Scientist: The target is an antibiotic biosynthesis monooxygenase from an Actinomycetes bacterium, or possibly one domain of it.

Its sequence is: MSPPMIIIAGTISFDPAKREALETGFAAMQAETLQEAGCGSYEIYNSRTEAGTVLIFEKWESEEALAAHMVSPHMAAFGGVMGAIGITGIDINKYSGATEGPLR

The starting 90-residue minibinder is: SLRIVEILVRISPEGEMEIKEVKPPDAPESLLERVEEMLRDLKAEFPKLKFVFPIIPFRFGGNPAKASIQLIPKPDGTVEAEVLVVIREN

In silico complex, binder last:
């Protein structure tokens, strides 16, 4: 039986003119993050209706795995990207204690 | 092994700091003092308080550590600092 999963989900808002810079910086962070122990998913998705908004969605196997990610060099590098872009909003939450399984 | 401490600090519009939560609650007082120092340094060097989450390396009790800091401005003019401290022991 697997321990409860941690989901990180929410939105990042930015000037739509800066989309390519955001996506390039995220891809670099994603490439490193997907190699981390305990990372199950790590991706952003474009909002269909808001050009300057993406949804980030992450799955982590443990608090320890998430904590190591949060202090990693690639997380710091992505923080620099967001600072250079001038992110206009962040609304990201942690959901703990979930049991993952098929919808049915 | 990793020692993980989560600290929530509320910063008033006047700049007063109040530690609102510490997890685990028995985190050393000296660690809390170090976090307050980091927040003062961040405010002094980066007057923009929104959407900044620097990662600050330091040492605690002879162990390497890092702090991840997220500053969340609130509509009433307060700022919440969500601080994650990770200490590598052994």
């Amino acid at each position: 039986m697997s321990p409860p999963m941690i989901i990180i989900a929410g939105t990042i808002s930015f000037d739509p003119a800066k989309r390519e810079a955001l996506e390039t910086g995220f891809a670099a962070m994603q490439a490193e993050t997907l190699q981390e122990a305990g990372c199950g998913s790590y991706e952003i998705y474009n909002s269909r209706t808001e050009a300057g908004t993406v949804l980030i969605f992450e799955k982590w196997e443990s608090e320890e795995a998430l904590a190591a990610h949060m202090v990693s060099p690639h997380m710091a590098a992505f923080g620099g990207v967001m600072g250079a872009i001038g992110i206009t909003g962040i609304d990201i939450n942690k959901y703990s204690g979930a049991t993952e399984g098929p919808l049915r | 092994s990793l020692r993980i401490v989560e600290i929530l600090v509320r910063i008033s519009p006047e700049g007063e700091m109040e530690i609102k939560e510490v997890k685990p609650p028995d985190a050393p007082e000296s660690l809390l003092e170090r976090v307050e120092e980091m927040l003062r340094d961040l405010k002094a060097e980066f007057p923009k308080l929104k959407f900044v989450f620097p990662i600050i390396p330091f040492r605690f009790g002879g162990n390497p550590a890092k702090a991840s800091i997220q500053l969340i401005p609130k509509p009433d003019g307060t700022v919440e600092a969500e601080v994650l401290v990770v200490i590598r022991e052994n």

What is the site like?

Colleague: It is largely hydrophobic. The binder's Ile4, Leu84 and Val86 gather around target Ala67, beside the acidic Glu63 and Glu64. Binder Phe53 and Ile55 cover a helical surface from target Val71 to Met82, and binder Phe51 lies along target Ile87 to Ile90. All structures and outcomes here are computed predictions, and real binding may differ. Each round alters the best design so far, the template.

Scientist: Would the binder substitutions Phe53→Ile, Lys66→Leu and Leu84→Trp be worth keeping?

Colleague: No, predicted binding declines sharply, and the binder has no reliable placement. In the template, Phe53 meets target Met75 and Met82, Lys66 hydrogen-bonds to target Val71's backbone, and Leu84 touches target Ala67 and Met70. Disturbing any of these could be responsible.

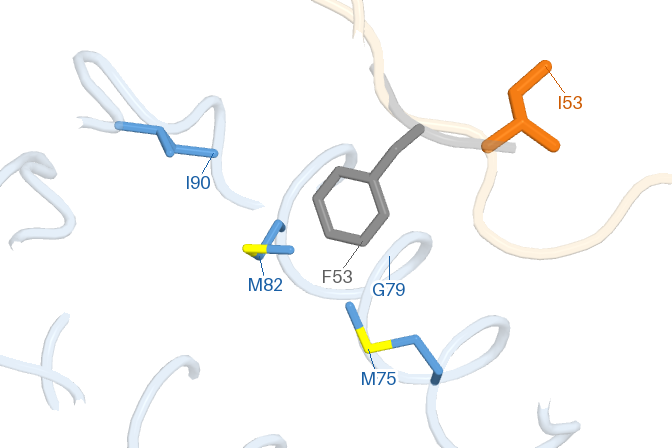
Phe53→Ile is overlaid on the template's pose, with the old side chain gray, the new one orange, and target Met75, Gly79, Met82 and Ile90 blue. These views use one predicted model apiece and draw its polar contacts as dashes; the description keeps to bonds found in a majority of the models.

Scientist: How do Glu6→Lys, Phe51→Leu and Ser68→Phe compare with the template?

Colleague: They probably underperform it badly, with no trustworthy binding arrangement. Lys6 should relieve repulsion from target Glu63, but Leu51 offers target Ile87 to Ile90 less surface, and Phe68 may crowd target Met70 and Val71, which serine only brushes.

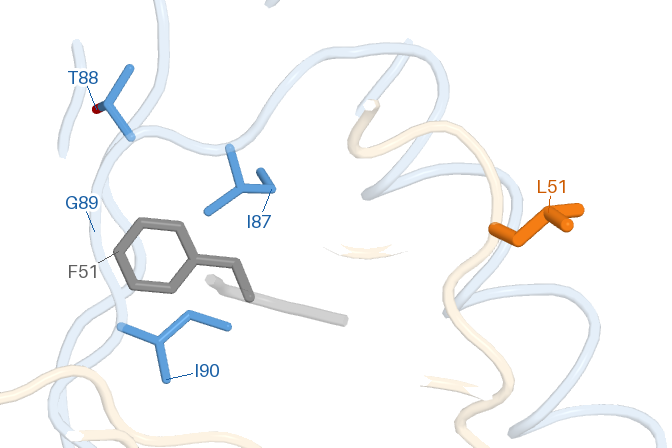
Phe51→Leu is overlaid on the template's pose beside target Ile87 to Ile90.

Scientist: True or false: Phe51→Tyr, Ser68→Thr and Leu84→Ala strengthen binding.

Colleague: False; predicted binding is far weaker, and the binder's position is uncertain. Alanine probably cannot reach target Ala67 and Met70 as leucine does, though the added hydroxyl at 51 or branching at 68 may also matter.

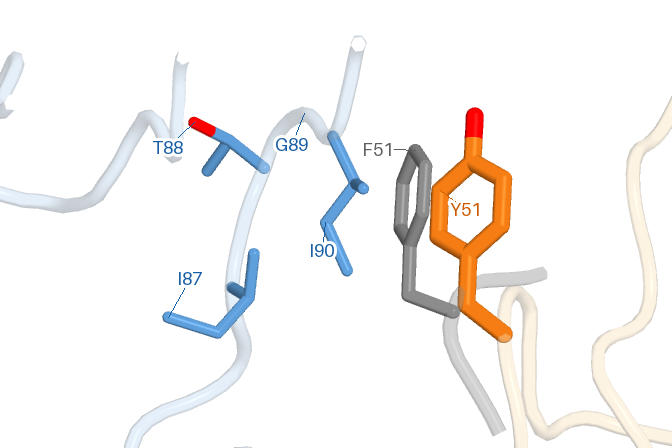
Phe51→Tyr is overlaid on the template's pose near target Ile87 to Ile90.

Scientist: Is Ile4→Met likely to harm binding?

Colleague: No, it is likely beneficial, and this becomes the template. The longer, flexible side chain keeps target Glu64 and Ala67 and reaches Glu63. Elsewhere, binder Phe53 trades target Met75 for Ile87 and Ile90, and binder Ser68 gains a hydrogen bond to target Met70's backbone, so the benefit may come from the whole interface settling differently.

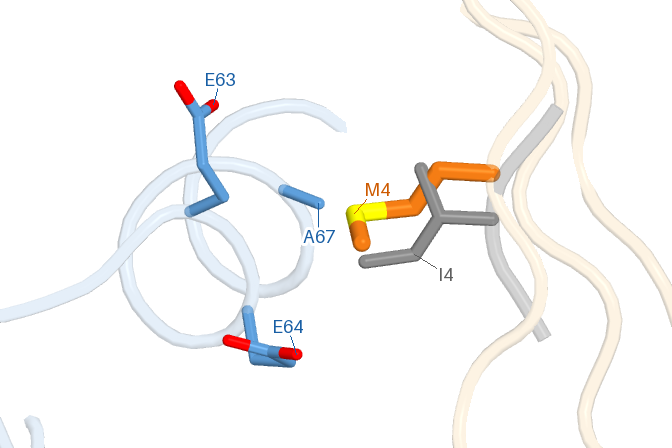
Ile4→Met is shown with target Glu63, Glu64 and Ala67.

Scientist: Would Met4→Ile, Ala44→Lys and Leu49→Ser be worth adopting?

Colleague: Yes, predicted binding improves, and all three carry forward. The contacts don't explain it: restored Ile4 touches only target Ala67, giving up Glu63 and Glu64, while positions 44 and 49 make no lasting target contact before or after.

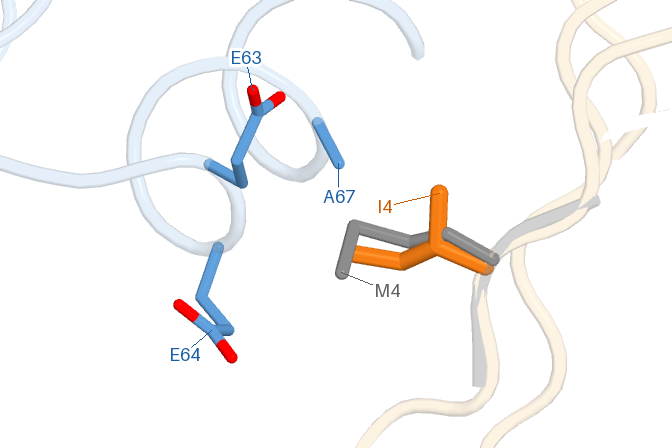
Met4→Ile appears beside target Glu63, Glu64 and Ala67.

Scientist: Evaluate Leu2→Met against this template.

Colleague: It probably underperforms by a wide margin. Leu2 only grazes target Glu64, yet with methionine the binder cannot be placed reliably. So faint a contact hardly explains the drop.

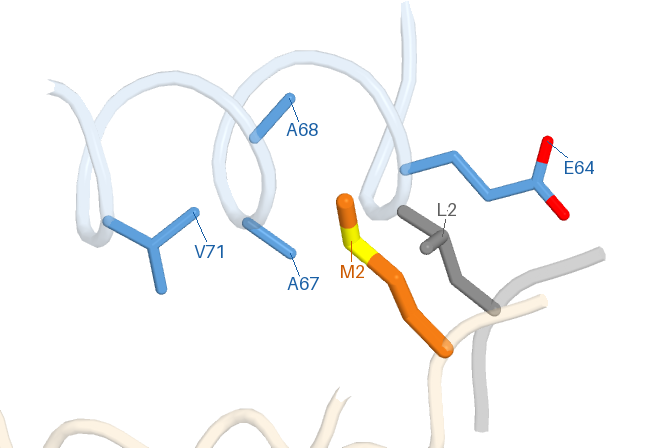
Leu2→Met is shown with target Glu64, Ala67, Ala68 and Val71.

Scientist: True or false: Phe51→Trp with Val86→Trp strengthens binding.

Colleague: False; binding is expected to weaken greatly, and no dependable complex emerges. Binder Phe51 rests along target Ile87 to Ile90, and binder Val86 against target Ala67 and Val71. Tryptophan's double ring may be too large for either place.

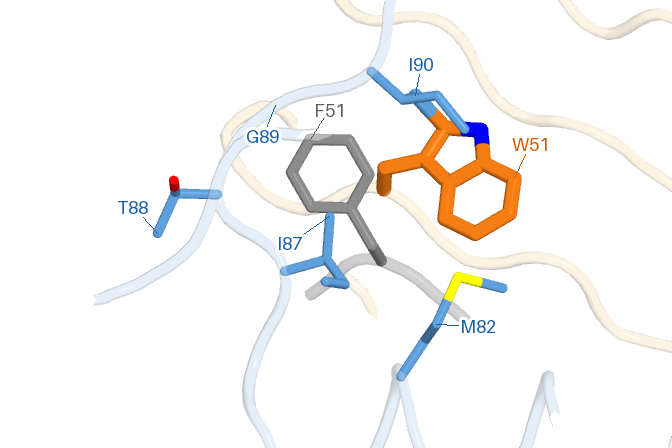
Phe51→Trp appears with target Met82 and Ile87 to Ile90.

Scientist: Is Ile55→Phe likely to be harmful?

Colleague: Yes, likely very harmful. Isoleucine fits among target Val71, Met75 and Ala76, whereas the variant has no convincing placement. A rigid ring plausibly needs more room than this helical surface allows.

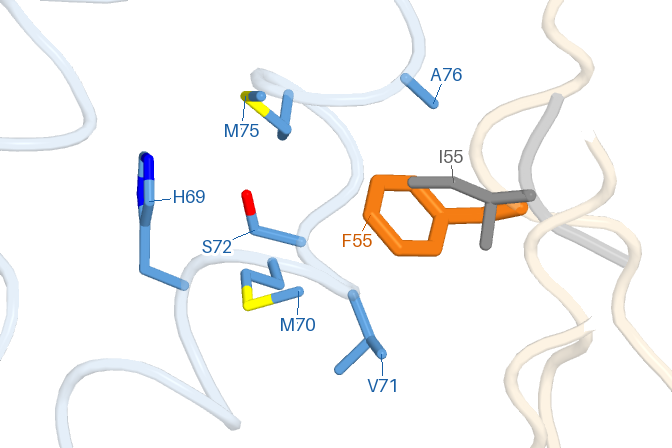
Ile55→Phe is shown near target Val71, Met75 and Ala76.

Scientist: Would Phe51→Tyr alone be worth keeping?

Colleague: No, predicted binding falls steeply. The ring keeps target Ile87 and Ile90 but exchanges Thr88 and Gly89 for Met82, while binder Phe53 leaves target Ile90 and gains Met70 and Met75. Tyrosine adds only a hydroxyl, which suggests that this hydrophobic spot tolerates extra polarity or size poorly.

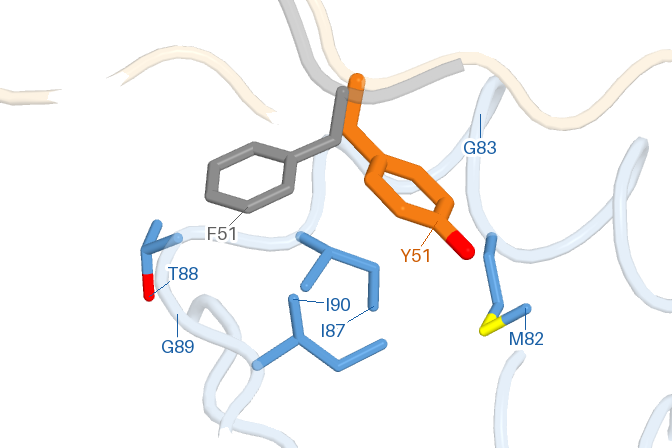
Phe51→Tyr appears with target Met82, Gly83 and Ile87 to Ile90.

Scientist: How do Phe53→His, Ile55→Met and Lys66→Arg measure up?

Colleague: They probably fall far short of the template, leaving the binding arrangement unresolved. Histidine is more polar than the ring lying against target Gly79, Met82, Ile87 and Ile90. The other two substitutions alter side chains that hold target Val71, so the blame cannot be assigned.

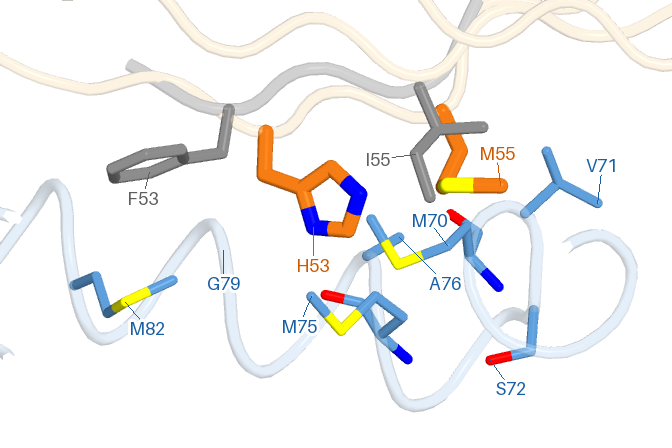
Ile55→Met and Phe53→His are overlaid on the template's pose near target Val71, Met75, Gly79 and Met82.

Scientist: True or false: Leu2→Met with Lys48→Pro strengthens binding.

Colleague: True, predicted binding improves, and the pair joins the template. Met2 now rests against target Glu64, which leucine only skims, while position 48 still has no steady target contact. Since Leu2→Met alone fares badly, Pro48 makes the difference, perhaps by stiffening the binder loop leading to Phe51. Whether Met2 adds anything is unknown.

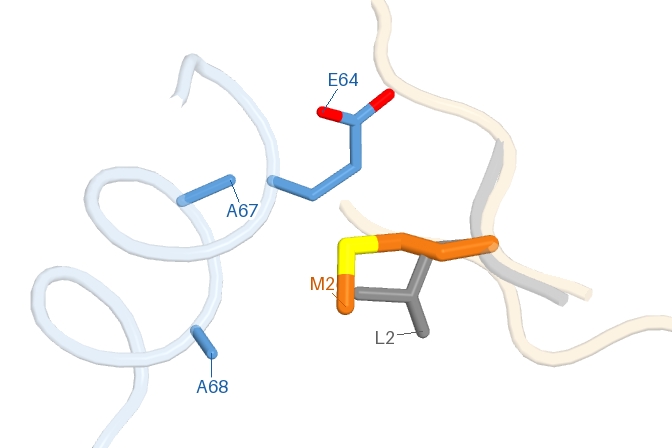
Leu2→Met is shown beside target Glu64, Ala67 and Ala68.

Scientist: Is Ser68→Ala likely to hurt?

Colleague: No, it is likely neutral, and the template keeps serine. Alanine loses the hydrogen bond to target Met70's backbone and just brushes that residue and target Val71. The bond apparently contributes little, perhaps because water can replace it.

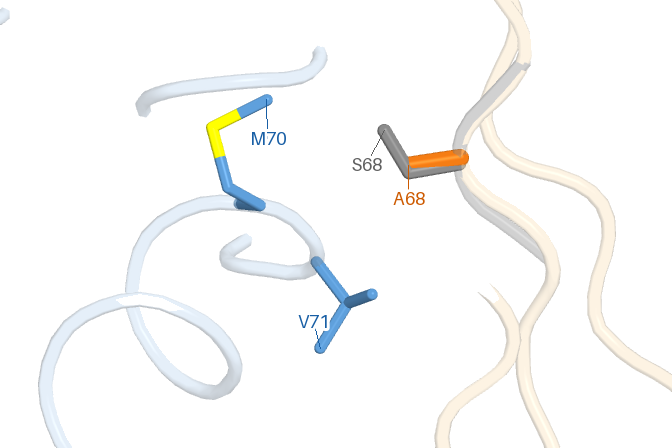
Ser68→Ala appears with target Met70 and Val71.

Scientist: Would Ile4→Leu, Phe53→Met and Ile55→Val be worth adopting?

Colleague: No, predicted binding declines. Leu4 swaps target Glu64 for Glu63, Met53 gives up target Ile87 and Ile90 for Met75, and the shorter Val55 loses target Met75. Binder Lys50 also loses its hydrogen bond to target Gly83's backbone, and binder Phe51 leaves target Thr88 and Gly89. A looser hold by this loop may be the cause, but no substitution is isolated.

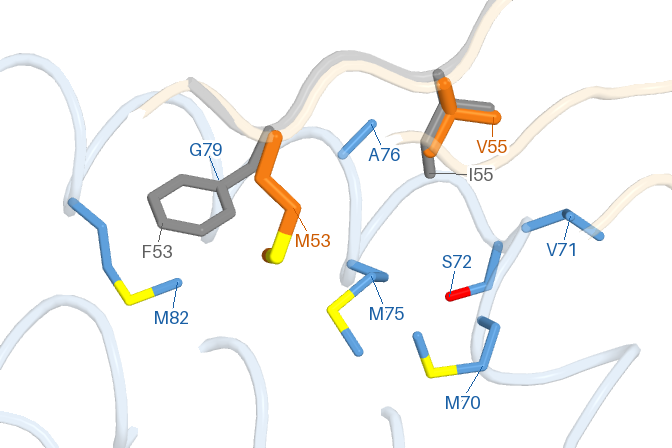
Phe53→Met and Ile55→Val are shown with target Val71, Met75, Ala76, Gly79 and Met82.

Scientist: Evaluate Ile4→Val, Ser68→Tyr and Gln70→Leu.

Colleague: They probably do much worse than the template, with no credible docked position. Valine shortens the side chain meeting target Glu64 and Ala67, and leucine replaces a glutamine that hardly reaches target Met70 and Ile90. Tyrosine may be too bulky for serine's place beside target Met70, though the effects cannot be separated.

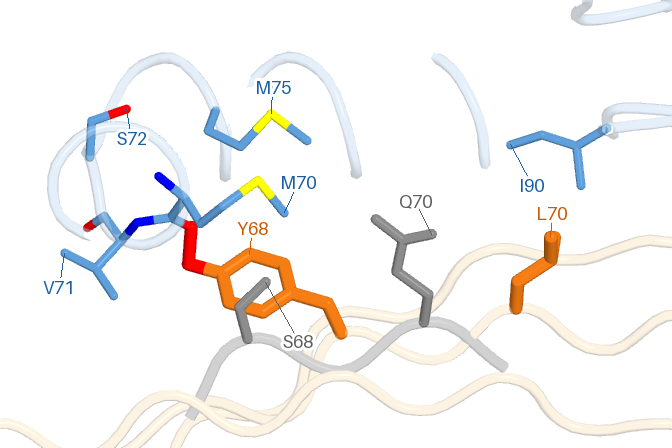
Ser68→Tyr and Gln70→Leu appear near target Met70, Val71, Met75 and Ile90.

Scientist: True or false: Met2→Trp with Ile4→Trp strengthens binding.

Colleague: False; modelled binding is far weaker. Trp2 still touches target Glu64, and Trp4 adds target Glu63 to Glu64 and Ala67, so lost contacts are no explanation. Two large rings may sit awkwardly at this charged edge.

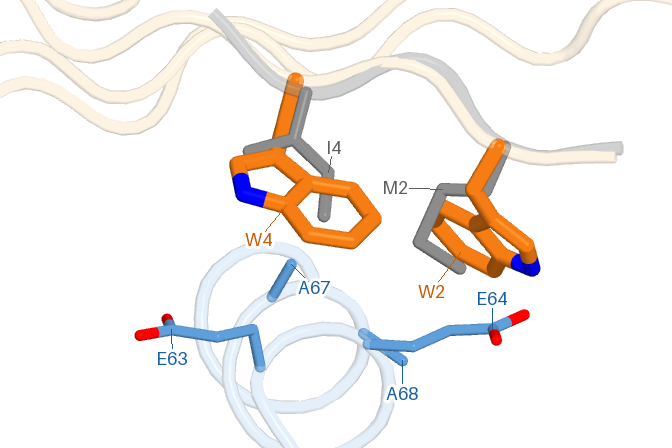
Ile4→Trp and Met2→Trp are shown with target Glu63, Glu64, Ala67 and Ala68.

Scientist: Are Met17→Pro, Glu45→Lys and Ile55→Val likely to be harmful?

Colleague: No, they are likely neutral together, and none carries forward. Positions 17 and 45 remain without stable target contacts. Val55 loses target Met75 but keeps Val71 and Ala76, suggesting that a smaller branched side chain suffices, unless the other substitutions compensate.

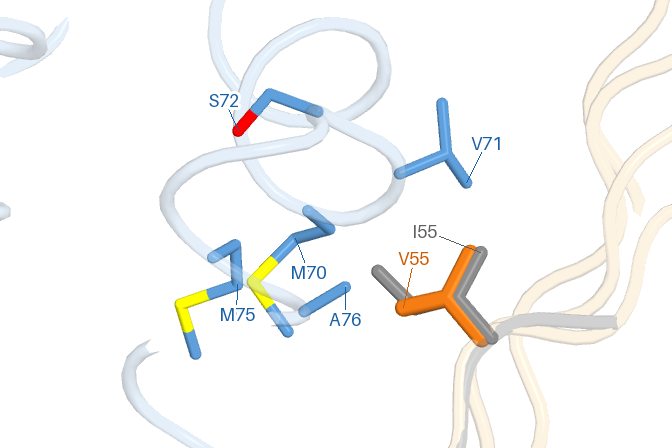
Ile55→Val appears beside target Val71, Met75 and Ala76.

Scientist: Would Lys50→Arg be worth keeping?

Colleague: No, binding is expected to decline. Lysine hydrogen-bonds to the backbone of target Gly83, which arginine merely grazes, and binder Phe53 also loses target Ile87. The charge is unchanged, so the geometry of lysine's tip seems to matter.

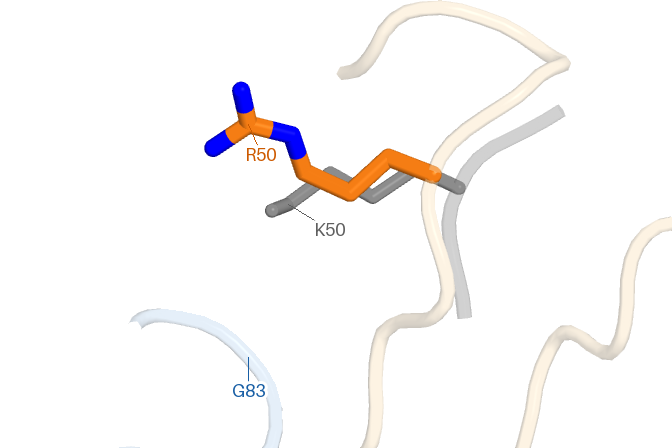
Lys50→Arg is shown with target Gly83.

Scientist: How does Gly61→Glu compare?

Colleague: It probably matches the template, which stays as it is. Neither residue steadily touches the target from this binder loop, so the new charge presumably has little to act on.

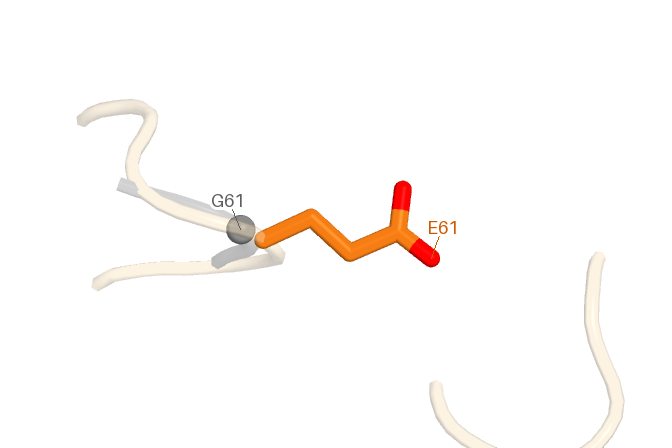
Gly61→Glu is shown with no target residue near enough to draw.

Scientist: True or false: Gln70→Met strengthens binding.

Colleague: False; predicted binding is essentially unchanged, so glutamine stays. Methionine firms up a faint contact with target Ile90. Binder Phe51 trades target Thr88 and Gly89 for Met82, and binder Phe53 trades target Ile87 for target Met70 and Met75. These changes may cancel. Tyr51 makes the same trade as Phe51 does here, so that shift alone is unlikely to explain tyrosine's large penalty.

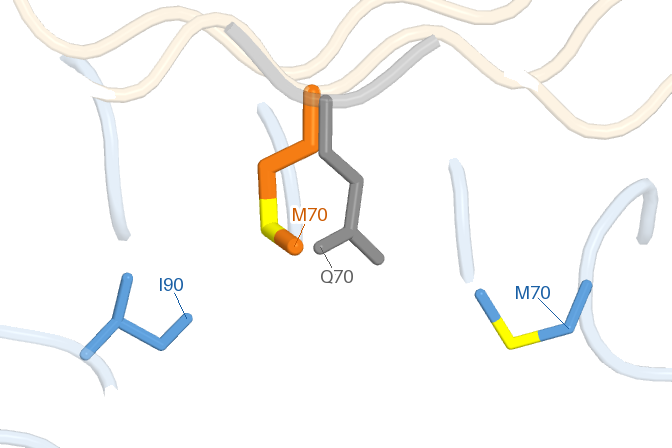
Binder Gln70→Met appears with target Met70 and Ile90.

Scientist: Which design is best overall?

Colleague: The one carrying Leu2→Met, Ala44→Lys, Lys48→Pro and Leu49→Ser. It is predicted to bind far better than the start, with a confidently modelled interface.

Its sequence is: SMRIVEILVRISPEGEMEIKEVKPPDAPESLLERVEEMLRDLKKEFPPSKFVFPIIPFRFGGNPAKASIQLIPKPDGTVEAEVLVVIREN

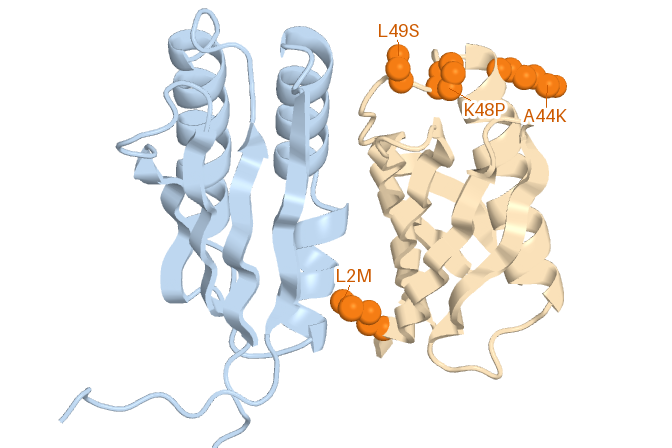
The final complex shows the target in pale blue, the binder in pale orange, and side chains that differ from the start as orange spheres.

Scientist: What does this target want from a binder?

Colleague: The predictions favor closely fitted hydrophobic side chains. On the binder, that means phenylalanine at 51 along target Ile87 to Ile90, probably another at 53 against target Gly79, Met82, Ile87 and Ile90, and a branched aliphatic residue at 55 by target Val71 and Ala76. Binder Ile4, Leu84 and Val86 surround target Ala67, although 53, 84 and 86 are never varied alone.

Among the binder's polar residues, they favor Lys50 for its bond to target Gly83, while Ser68's hydroxyl looks dispensable. Lys66 bonds to target Val71 and Glu6 forms a salt bridge with target Lys94, but their separate worth is untested. Substitutions in the binder stretch from 44 to 49 appear to help without steady target contact.

The predictions argue against tyrosine at 51, phenylalanine at 55 and arginine at 50. Large aromatics at 2, 4, 68, 84 and 86 also look risky, though that evidence comes only from combined substitutions.